Q: How can a small protein cover exposed aromatic rings while also satisfying the charged groups and backbone beside them? That is the problem posed by this site on an exonuclease from Gammaproteobacteria.

The target sequence is: MNNRGIDIIDIEASGLHFDSYPIEIAVLVNGLPHVWLIKPESSWTHWCDKAETLHGISRSKLIKQGVSASIVVDELTDVLSDTPGVIYSDADRWDEDWLSILFFTSGKQPPVKVLSIFELMSEDQKCMFITVKNDLCSNGSYQQHRALDDVKMINEAFLKSTT

The starting helical minibinder is: QPERRLSPREQRHLLRHLEILFDDYAREHPGSPNFRIVRALYRLAVAAAEAGEYDVFVRHYKAMYARIMAD

Predicted starting complex, target first:
Amino acid sequence: MNNRGIDIIDIEASGLHFDSYPIEIAVLVNGLPHVWLIKPESSWTHWCDKAETLHGISRSKLIKQGVSASIVVDELTDVLSDTPGVIYSDADRWDEDWLSILFFTSGKQPPVKVLSIFELMSEDQKCMFITVKNDLCSNGSYQQHRALDDVKMINEAFLKSTT
Amino acid sequence: QPERRLSPREQRHLLRHLEILFDDYAREHPGSPNFRIVRALYRLAVAAAEAGEYDVFVRHYKAMYARIMAD
């Protein structure tokens, strides 16, 4: 089968503040899911309690169980080498920004462009995608605001809307 | 605290962040009675970031952010 599917990224952050940072990243690349919980850099001190209510990840969990940013950059670079240099997101401008913040910890730029998944859809398909995604959220199939579940949910909604 | 100047990379990051945040706000709340005030604070934060003035940026940003979150 020639259809490799779509490569998808989703990133959770400490908040939507100017000094927020990525805390969890997931990608679906060539049909394989990958996820990292990211240990905050010492200078990454922003924390939004409202955001924590949504994603359920405490800052202490990130410190104790997260993977260092440099290791995440190395492993993610390896996974992203399997992409054609692009990856898709339903919040592409935010995810591109989070990805840039992450890679800068190693003095690097991301190896992919983050593009909008909506560029791959007609207006009717976008409407279907939003409807299917909302249904998947409301029926409990996925834990919303967790990167791996969000990537899987986006993929399912995309497939259902374009096929 | 000593006055902090923004590096060129920090300026680019803050300007990109501001653009994303304001574009989302404008799309979601075009009729808000706060829209003109949010836009004014956005423009002040942009000017501060372009001038490399961290403390001025933070002051305008916090005022803007608080109003955005109240909508």
């Amino acid at each position: 089968m020639n259809n490799r599917g779509i490569d998808i990224i989703d990133i959770e952050a400490s908040g939507l503040h100017f000094d927020s940072y990525p805390i969890e990243i997931a990608v679906l690349v060539n049909g394989l899911p990958h996820v990292w919980l990211i240990k905050p850099e010492s200078s990454w001190t922003h924390w939004c309690d409202k955001a924590e209510t949504l994603h359920g990840i405490s800052r202490s969990k990130l410190i104790k169980q997260g993977v260092s940013a440099s290791i995440v950059v190395d492993e993610l670079t390896d996974v992203l080498s399997d992409t054609p240099g692009v990856i898709y997101s339903d919040a592409d401008r935010w995810d591109e920004d989070w990805l840039s913040i992450l890679f800068f910890t190693s003095g690097k730029q991301p190896p992919v462009k983050v593009l909008s998944i909506f560029e791959l859809m007609s207006e009717d398909q976008k409407c279907m995608f939003i409807t299917v995604k909302n249904d998947l959220c409301s029926n409990g199939s996925y834990q919303q605001h967790r990167a791996l579940d969000d990537v899987k949910m986006i993929n399912e909604a995309f497939l259902k809307s374009t096929t | 605290q000593p006055e902090r100047r923004l590096s060129p990379r920090e300026q680019r990051h803050l300007l990109r962040h501001l653009e994303i945040l304001f574009d989302d706000y404008a799309r979601e709340h075009p009729g808000s009675p706060n829209f003109r005030i949010v836009r004014a604070l956005y423009r002040l934060a942009v000017a501060a970031a372009e001038a490399g003035e961290y403390d001025v940026f933070v002051r305008h940003y916090k005022a803007m952010y608080a109003r955005i979150m109240a909508d």

A: The target presents Leu16, His17 and Phe18 on a loop, and Arg93, Trp94, Asp97, Ile101 and Phe104 on a helical surface. All structures and binding outcomes here are computed estimates, not measurements.

Q: What does mutating the binder's Glu19 to Asp do?

A: Glu19, in helix 1, forms a salt bridge with target Arg93. The mutation is predicted to strengthen binding, giving the working design on which further steps build. Asp keeps the bridge, binder His17 gains a hydrogen bond to the target's Phe18 backbone, and binder Ile20 meets target Asp97, though binder Asp24 loses its hydrogen bond to target Trp94. The shorter acid may let the helix settle differently.

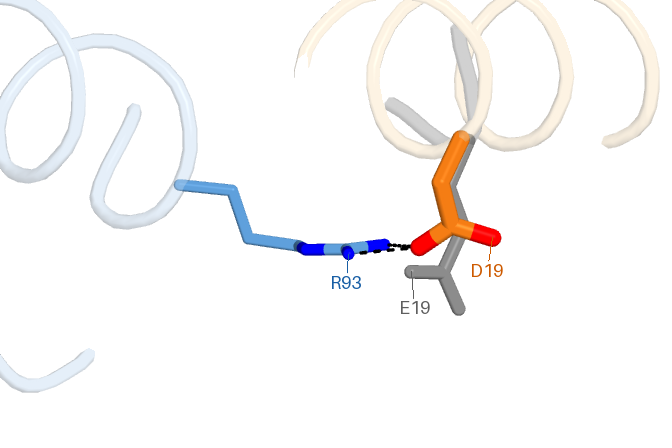
Binder Glu19 (gray) to Asp (orange) is shown with target Arg93 (blue). Only one of the repeated predictions is pictured each time, with dashes for its possible hydrogen bonds; the discussion ignores those that don't recur across predictions.

Q: What about Glu3 to Lys, Arg9 to Glu and Leu21 to Met?

A: Glu3, in a loop, has no lasting target contact, while in helix 1 Arg9 rests against target Phe104 and Leu21 against target Trp94. Together these are expected to reduce affinity and are dropped. Glu9 still meets Phe104 and binder Asp24 regains its hydrogen bond, but Met21 shifts to target Leu16. Leaving the tryptophan could matter, as could either charge reversal.

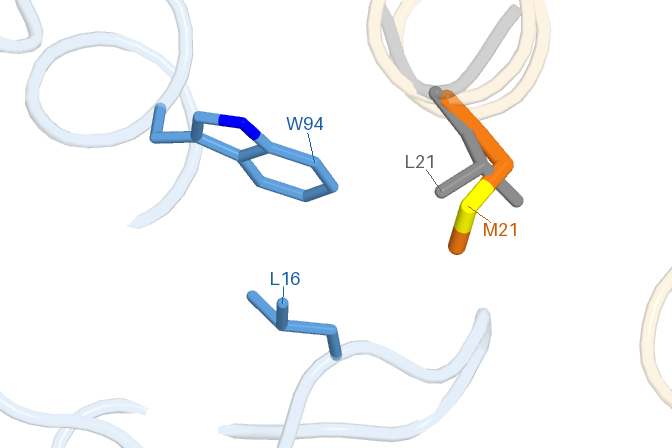
Binder Leu21 to Met is shown with target Leu16 and Trp94.

Q: And Glu3 to Asp, His13 to Phe and Val56 to Thr?

A: Only His13, in helix 1, steadily engages the target, hydrogen-bonding to its Phe18 backbone and touching its Ile101. This step is predicted to weaken binding greatly and is discarded. No reliable bound arrangement emerges. Phenylalanine cannot supply that hydrogen bond, though its effect is not isolated.

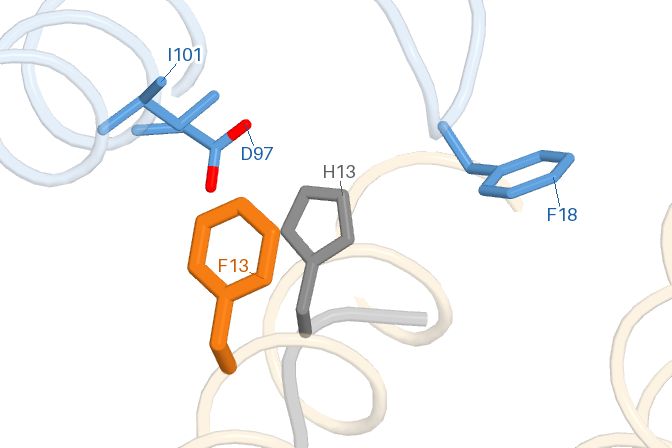
Binder His13 to Phe appears with target Phe18, Asp97 and Ile101.

Q: What about His13 to Arg alone?

A: Starting from those same histidine contacts, predicted affinity is essentially unchanged, so His13 stays. Arginine still touches target Ile101 and trades the backbone bond for a salt bridge with target Asp97, perhaps an even exchange.

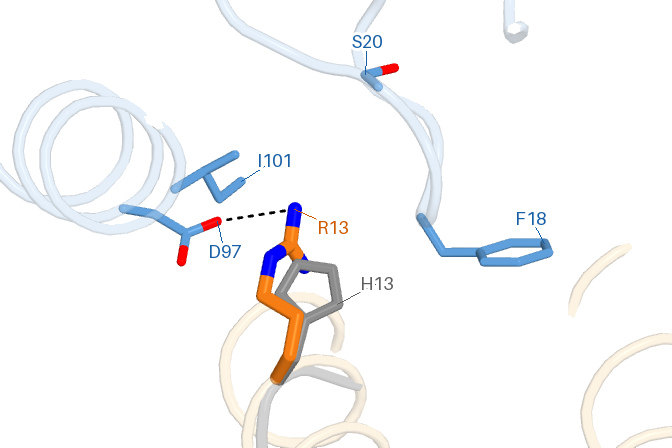
Binder His13 to Arg appears with target Phe18, Asp97 and Ile101.

Q: How does Ala40 to Arg fare?

A: Ala40, in helix 2, makes no regular target contact. The mutation is expected to reduce affinity and is left out. Arginine makes none either, while binder Ile20 leaves target Asp97 and binder Asp24 bonds to target Trp94 again. The effect may be indirect.

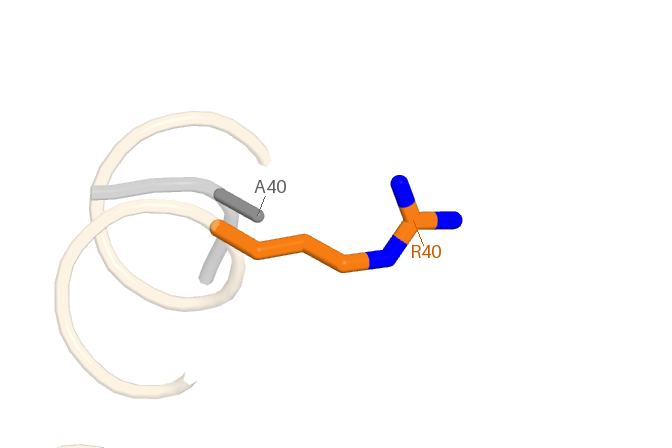
Binder Ala40 to Arg is shown with no target residue nearby.

Q: And Tyr61 to Leu?

A: From helix 3, Tyr61 lies against target His17 and Phe18 and hydrogen-bonds to the latter's backbone. Leucine is predicted to weaken binding sharply, so tyrosine stays. The variant cannot be placed with confidence, plausibly because it lacks both the ring and the hydroxyl that fit this loop.

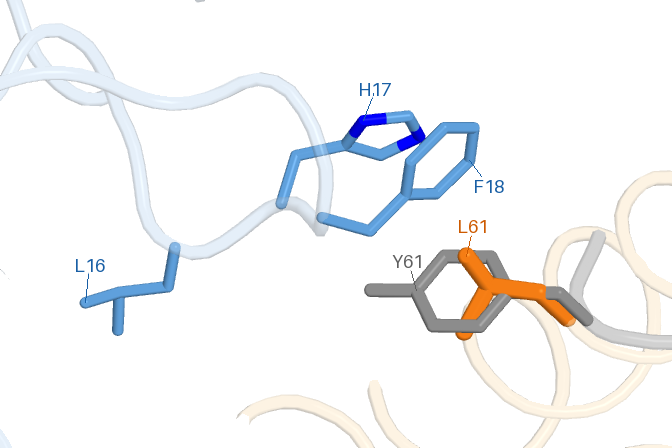
Binder Tyr61 to Leu is overlaid on the earlier pose, with target Leu16, His17 and Phe18.

Q: What happens with Lys62 to Glu?

A: Lys62, also in helix 3, has no steady partner on the target. This mutation is expected to enhance affinity greatly and joins the working design. Glu62 hydrogen-bonds to target His17 and lies against it. A carboxylate can accept a bond from the imidazole, which probably suits that ring better than a positive amine does.

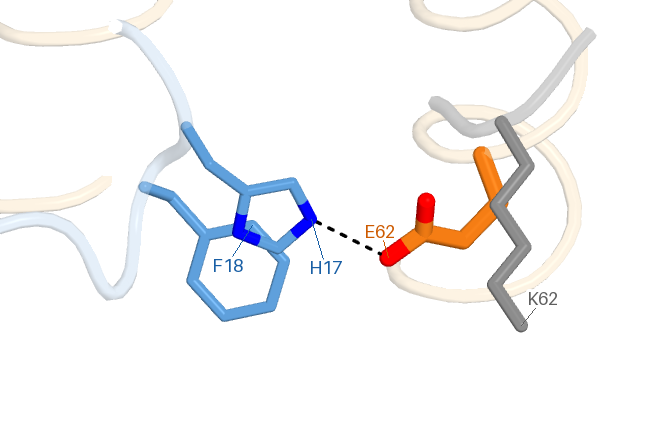
Binder Lys62 to Glu is drawn with target His17 and Phe18.

Q: What of Asp19 to Asn, Leu21 to Val and Glu62 to Arg?

A: The originals contact target Arg93, Trp94 and His17, respectively. The combination is predicted to weaken binding severely and is dropped. No dependable complex emerges. Neutralizing one acid, reversing the other's charge and shortening the leucine could each contribute.

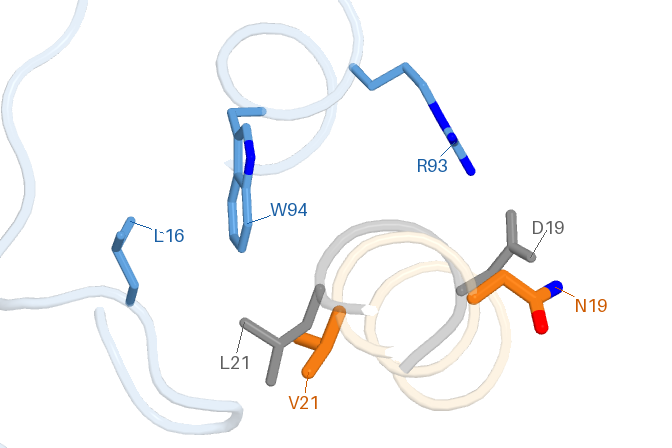
Binder Leu21 to Val and Asp19 to Asn appear with target Leu16, Arg93 and Trp94.

Q: And His13 to Ile, Arg16 to His and Tyr54 to Trp?

A: His13 meets target Phe18 and Ile101, its helix neighbor Arg16 pairs with target Asp97, and Tyr54 in helix 3 grazes target Phe18. Expected affinity falls steeply, so none is kept. The binder's placement becomes uncertain. Losing the backbone bond or the salt bridge may be responsible, but the mutations cannot be separated.

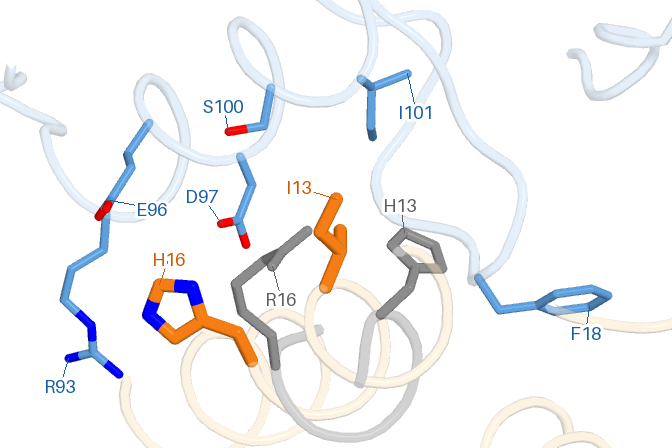
Binder Arg16 to His and His13 to Ile appear with target residues including Phe18, Asp97 and Ile101.

Q: What does Ile37 to Ala do?

A: Ile37, in helix 2, lacks a stable target contact. Trimming it is predicted to weaken binding, so it stays. Alanine adds no contact, while binder Val58 gains one with target Phe18 and binder Tyr65 loses target Leu16. Isoleucine may help position the binder's helices.

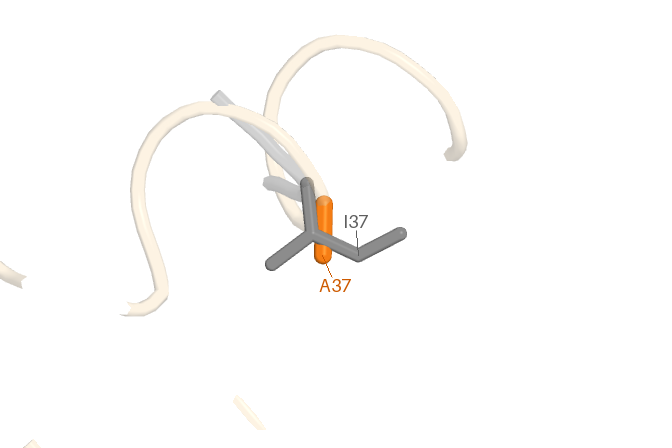
Binder Ile37 to Ala is shown with no target residue nearby.

Q: How about Asp19 to Glu, Leu21 to Tyr and Tyr61 to Phe?

A: Asp19 pairs with target Arg93, Leu21 touches target Trp94, and Tyr61 holds the target loop. This step is expected to reduce affinity greatly and is discarded. No trustworthy binding mode remains. The starting design accommodates Glu19, so the bulk at 21 or the missing hydroxyl at 61 seems a likelier cause.

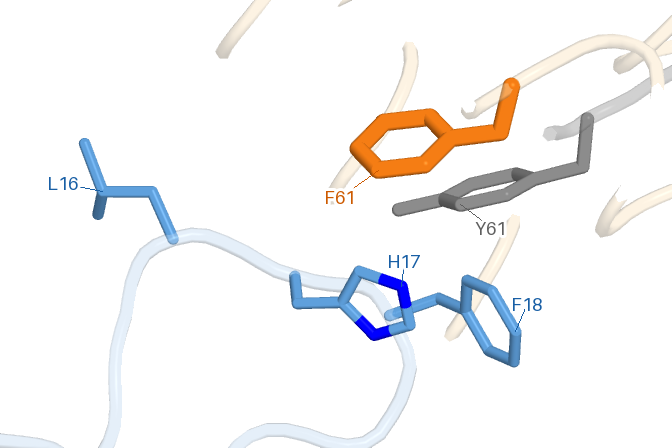
Binder Tyr61 to Phe is drawn with target Leu16, His17 and Phe18.

Q: And Phe57 to Ile?

A: Phe57, in helix 3, leans on target Phe18. The mutation is predicted to weaken binding and is not kept. Isoleucine loses that contact, and new hydrogen bonds from binder His13 to target Asp97 and from binder His17 to the target's Leu16 backbone apparently do not make up for the aromatic packing.

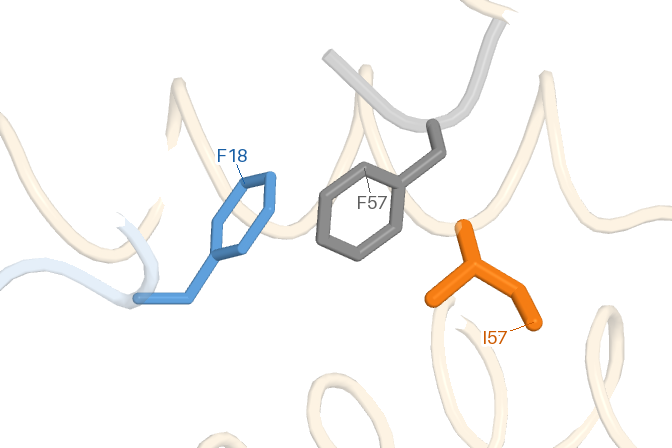
Binder Phe57 to Ile is shown with target Phe18.

Q: What about Phe35 to Tyr?

A: Phe35, in helix 2, has no persistent target contact. Predicted binding stays about level, and phenylalanine remains. Tyrosine finds no target partner either, which probably explains the indifference.

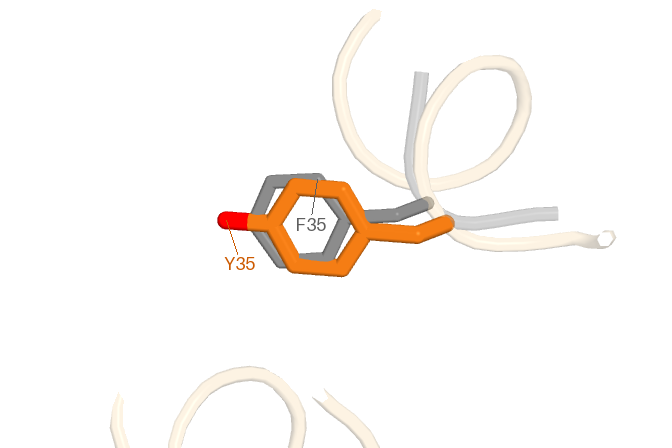
Binder Phe35 to Tyr appears with no target residue nearby.

Q: And Tyr65 to Asn?

A: Tyr65, in helix 3, covers target Leu16 and His17. Asparagine is expected to reduce affinity and is left out. It only brushes Leu16, and binder Glu62 stops packing against target His17, suggesting that the large ring also supports its neighbor.

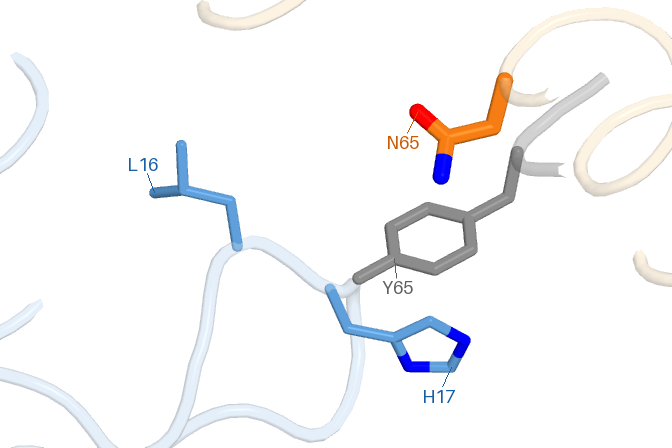
Binder Tyr65 to Asn is drawn with target Leu16 and His17.

Q: What comes of His13 to Arg, Arg36 to Pro and Ala49 to Val?

A: His13 contacts target Phe18 and Ile101, while the others, in helix 2, have no steady target partners. The set is predicted to strengthen binding and enters the working design. Arg13 gives up Ile101 but combines the Phe18 backbone bond with a salt bridge to target Asp97, and Pro36 and Val49 add no contacts. That pairing may help, but Arg13 alone is neutral in the earlier design, so no single mutation earns the credit.

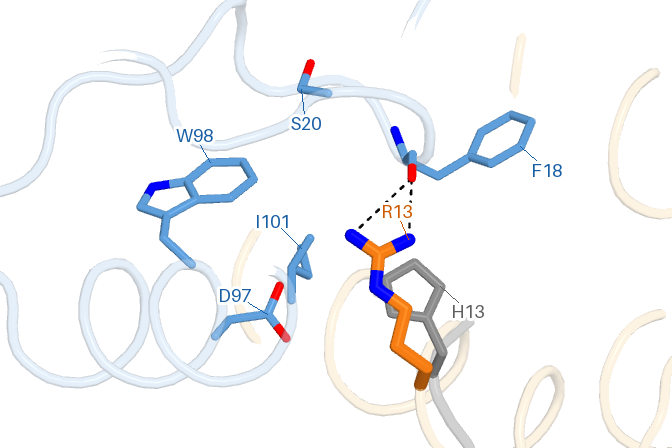
Binder His13 to Arg appears with target Phe18, Asp97, Trp98 and Ile101.

Q: What about the binder's His17 to Asn?

A: This helix 1 residue nestles among target His17, Phe18 and Trp94 and hydrogen-bonds to the Phe18 backbone. Replacing it is expected to reduce affinity sharply, so histidine stays. No convincing complex results, perhaps because a small amide cannot fill the space between those rings.

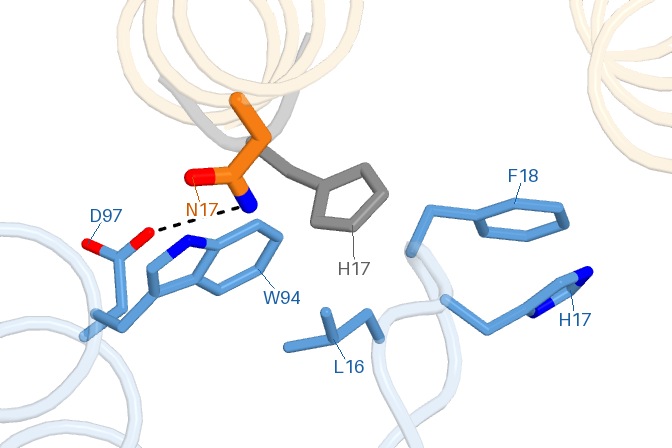
Binder His17 to Asn appears with target residues including His17, Phe18 and Trp94.

Q: And Arg9 to Gln, Asp23 to Leu and Glu62 to Asp?

A: Arg9 touches target Phe104, Asp23 in helix 1 pairs with target Arg93, and Glu62 bonds to target His17. These mutations are predicted to weaken binding greatly and are dropped. Gln9 keeps its contact, Leu23 touches Arg93 without a salt bridge, and Asp62 scarcely reaches the histidine. Lost charge and shorter reach may both contribute.

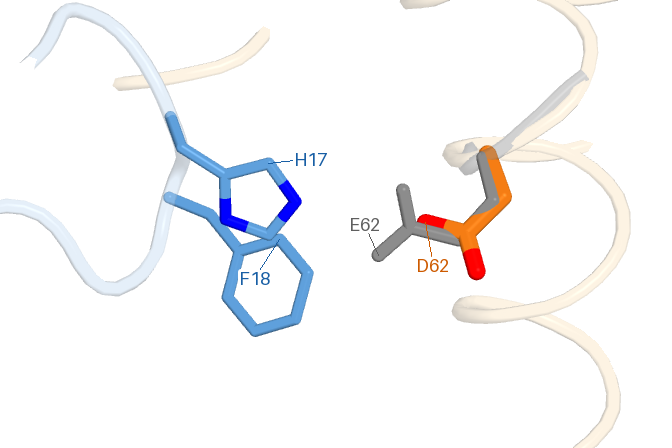
Binder Glu62 to Asp is shown with target His17 and Phe18.

Q: Which design comes out best overall?

A: The one carrying His13 to Arg, Glu19 to Asp, Arg36 to Pro, Ala49 to Val and Lys62 to Glu. It is predicted to bind far more strongly than the start, with a confidently modelled interface.

Its sequence is: QPERRLSPREQRRLLRHLDILFDDYAREHPGSPNFPIVRALYRLAVAAVEAGEYDVFVRHYEAMYARIMAD

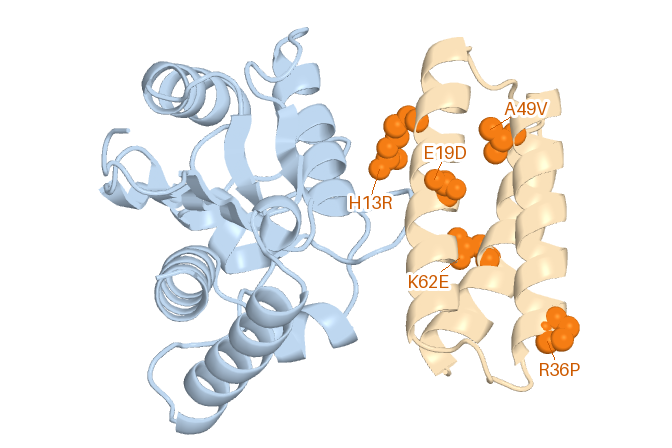
The whole final complex shows the target in pale blue and the binder in pale orange, with mutated side chains as orange spheres.

Q: What does this target want from a binder?

A: The predictions favor surrounding the target's Leu16 to Phe18 loop with rings, namely binder His17, Phe57, Tyr61 and Tyr65. They also favor hydrogen bonds to the target's Phe18 backbone from binder positions 13, 17 and 61, and a glutamate at 62 to reach target His17.

Along the helical surface, they favor binder aspartates at 19 and 23 facing target Arg93, and arginines at 13 and 16 facing target Asp97, though histidine also serves at 13. Binder Ile20, Leu21 and Asp24 meet target Trp94, while binder Leu14 and Arg9 rest on target Phe18 and Phe104, respectively.

They disfavor replacing the loop-facing rings with smaller side chains and, less certainly because those mutations come in groups, removing the interface charges. Even away from the interface, alanine at binder position 37 or arginine at 40 is expected to reduce affinity.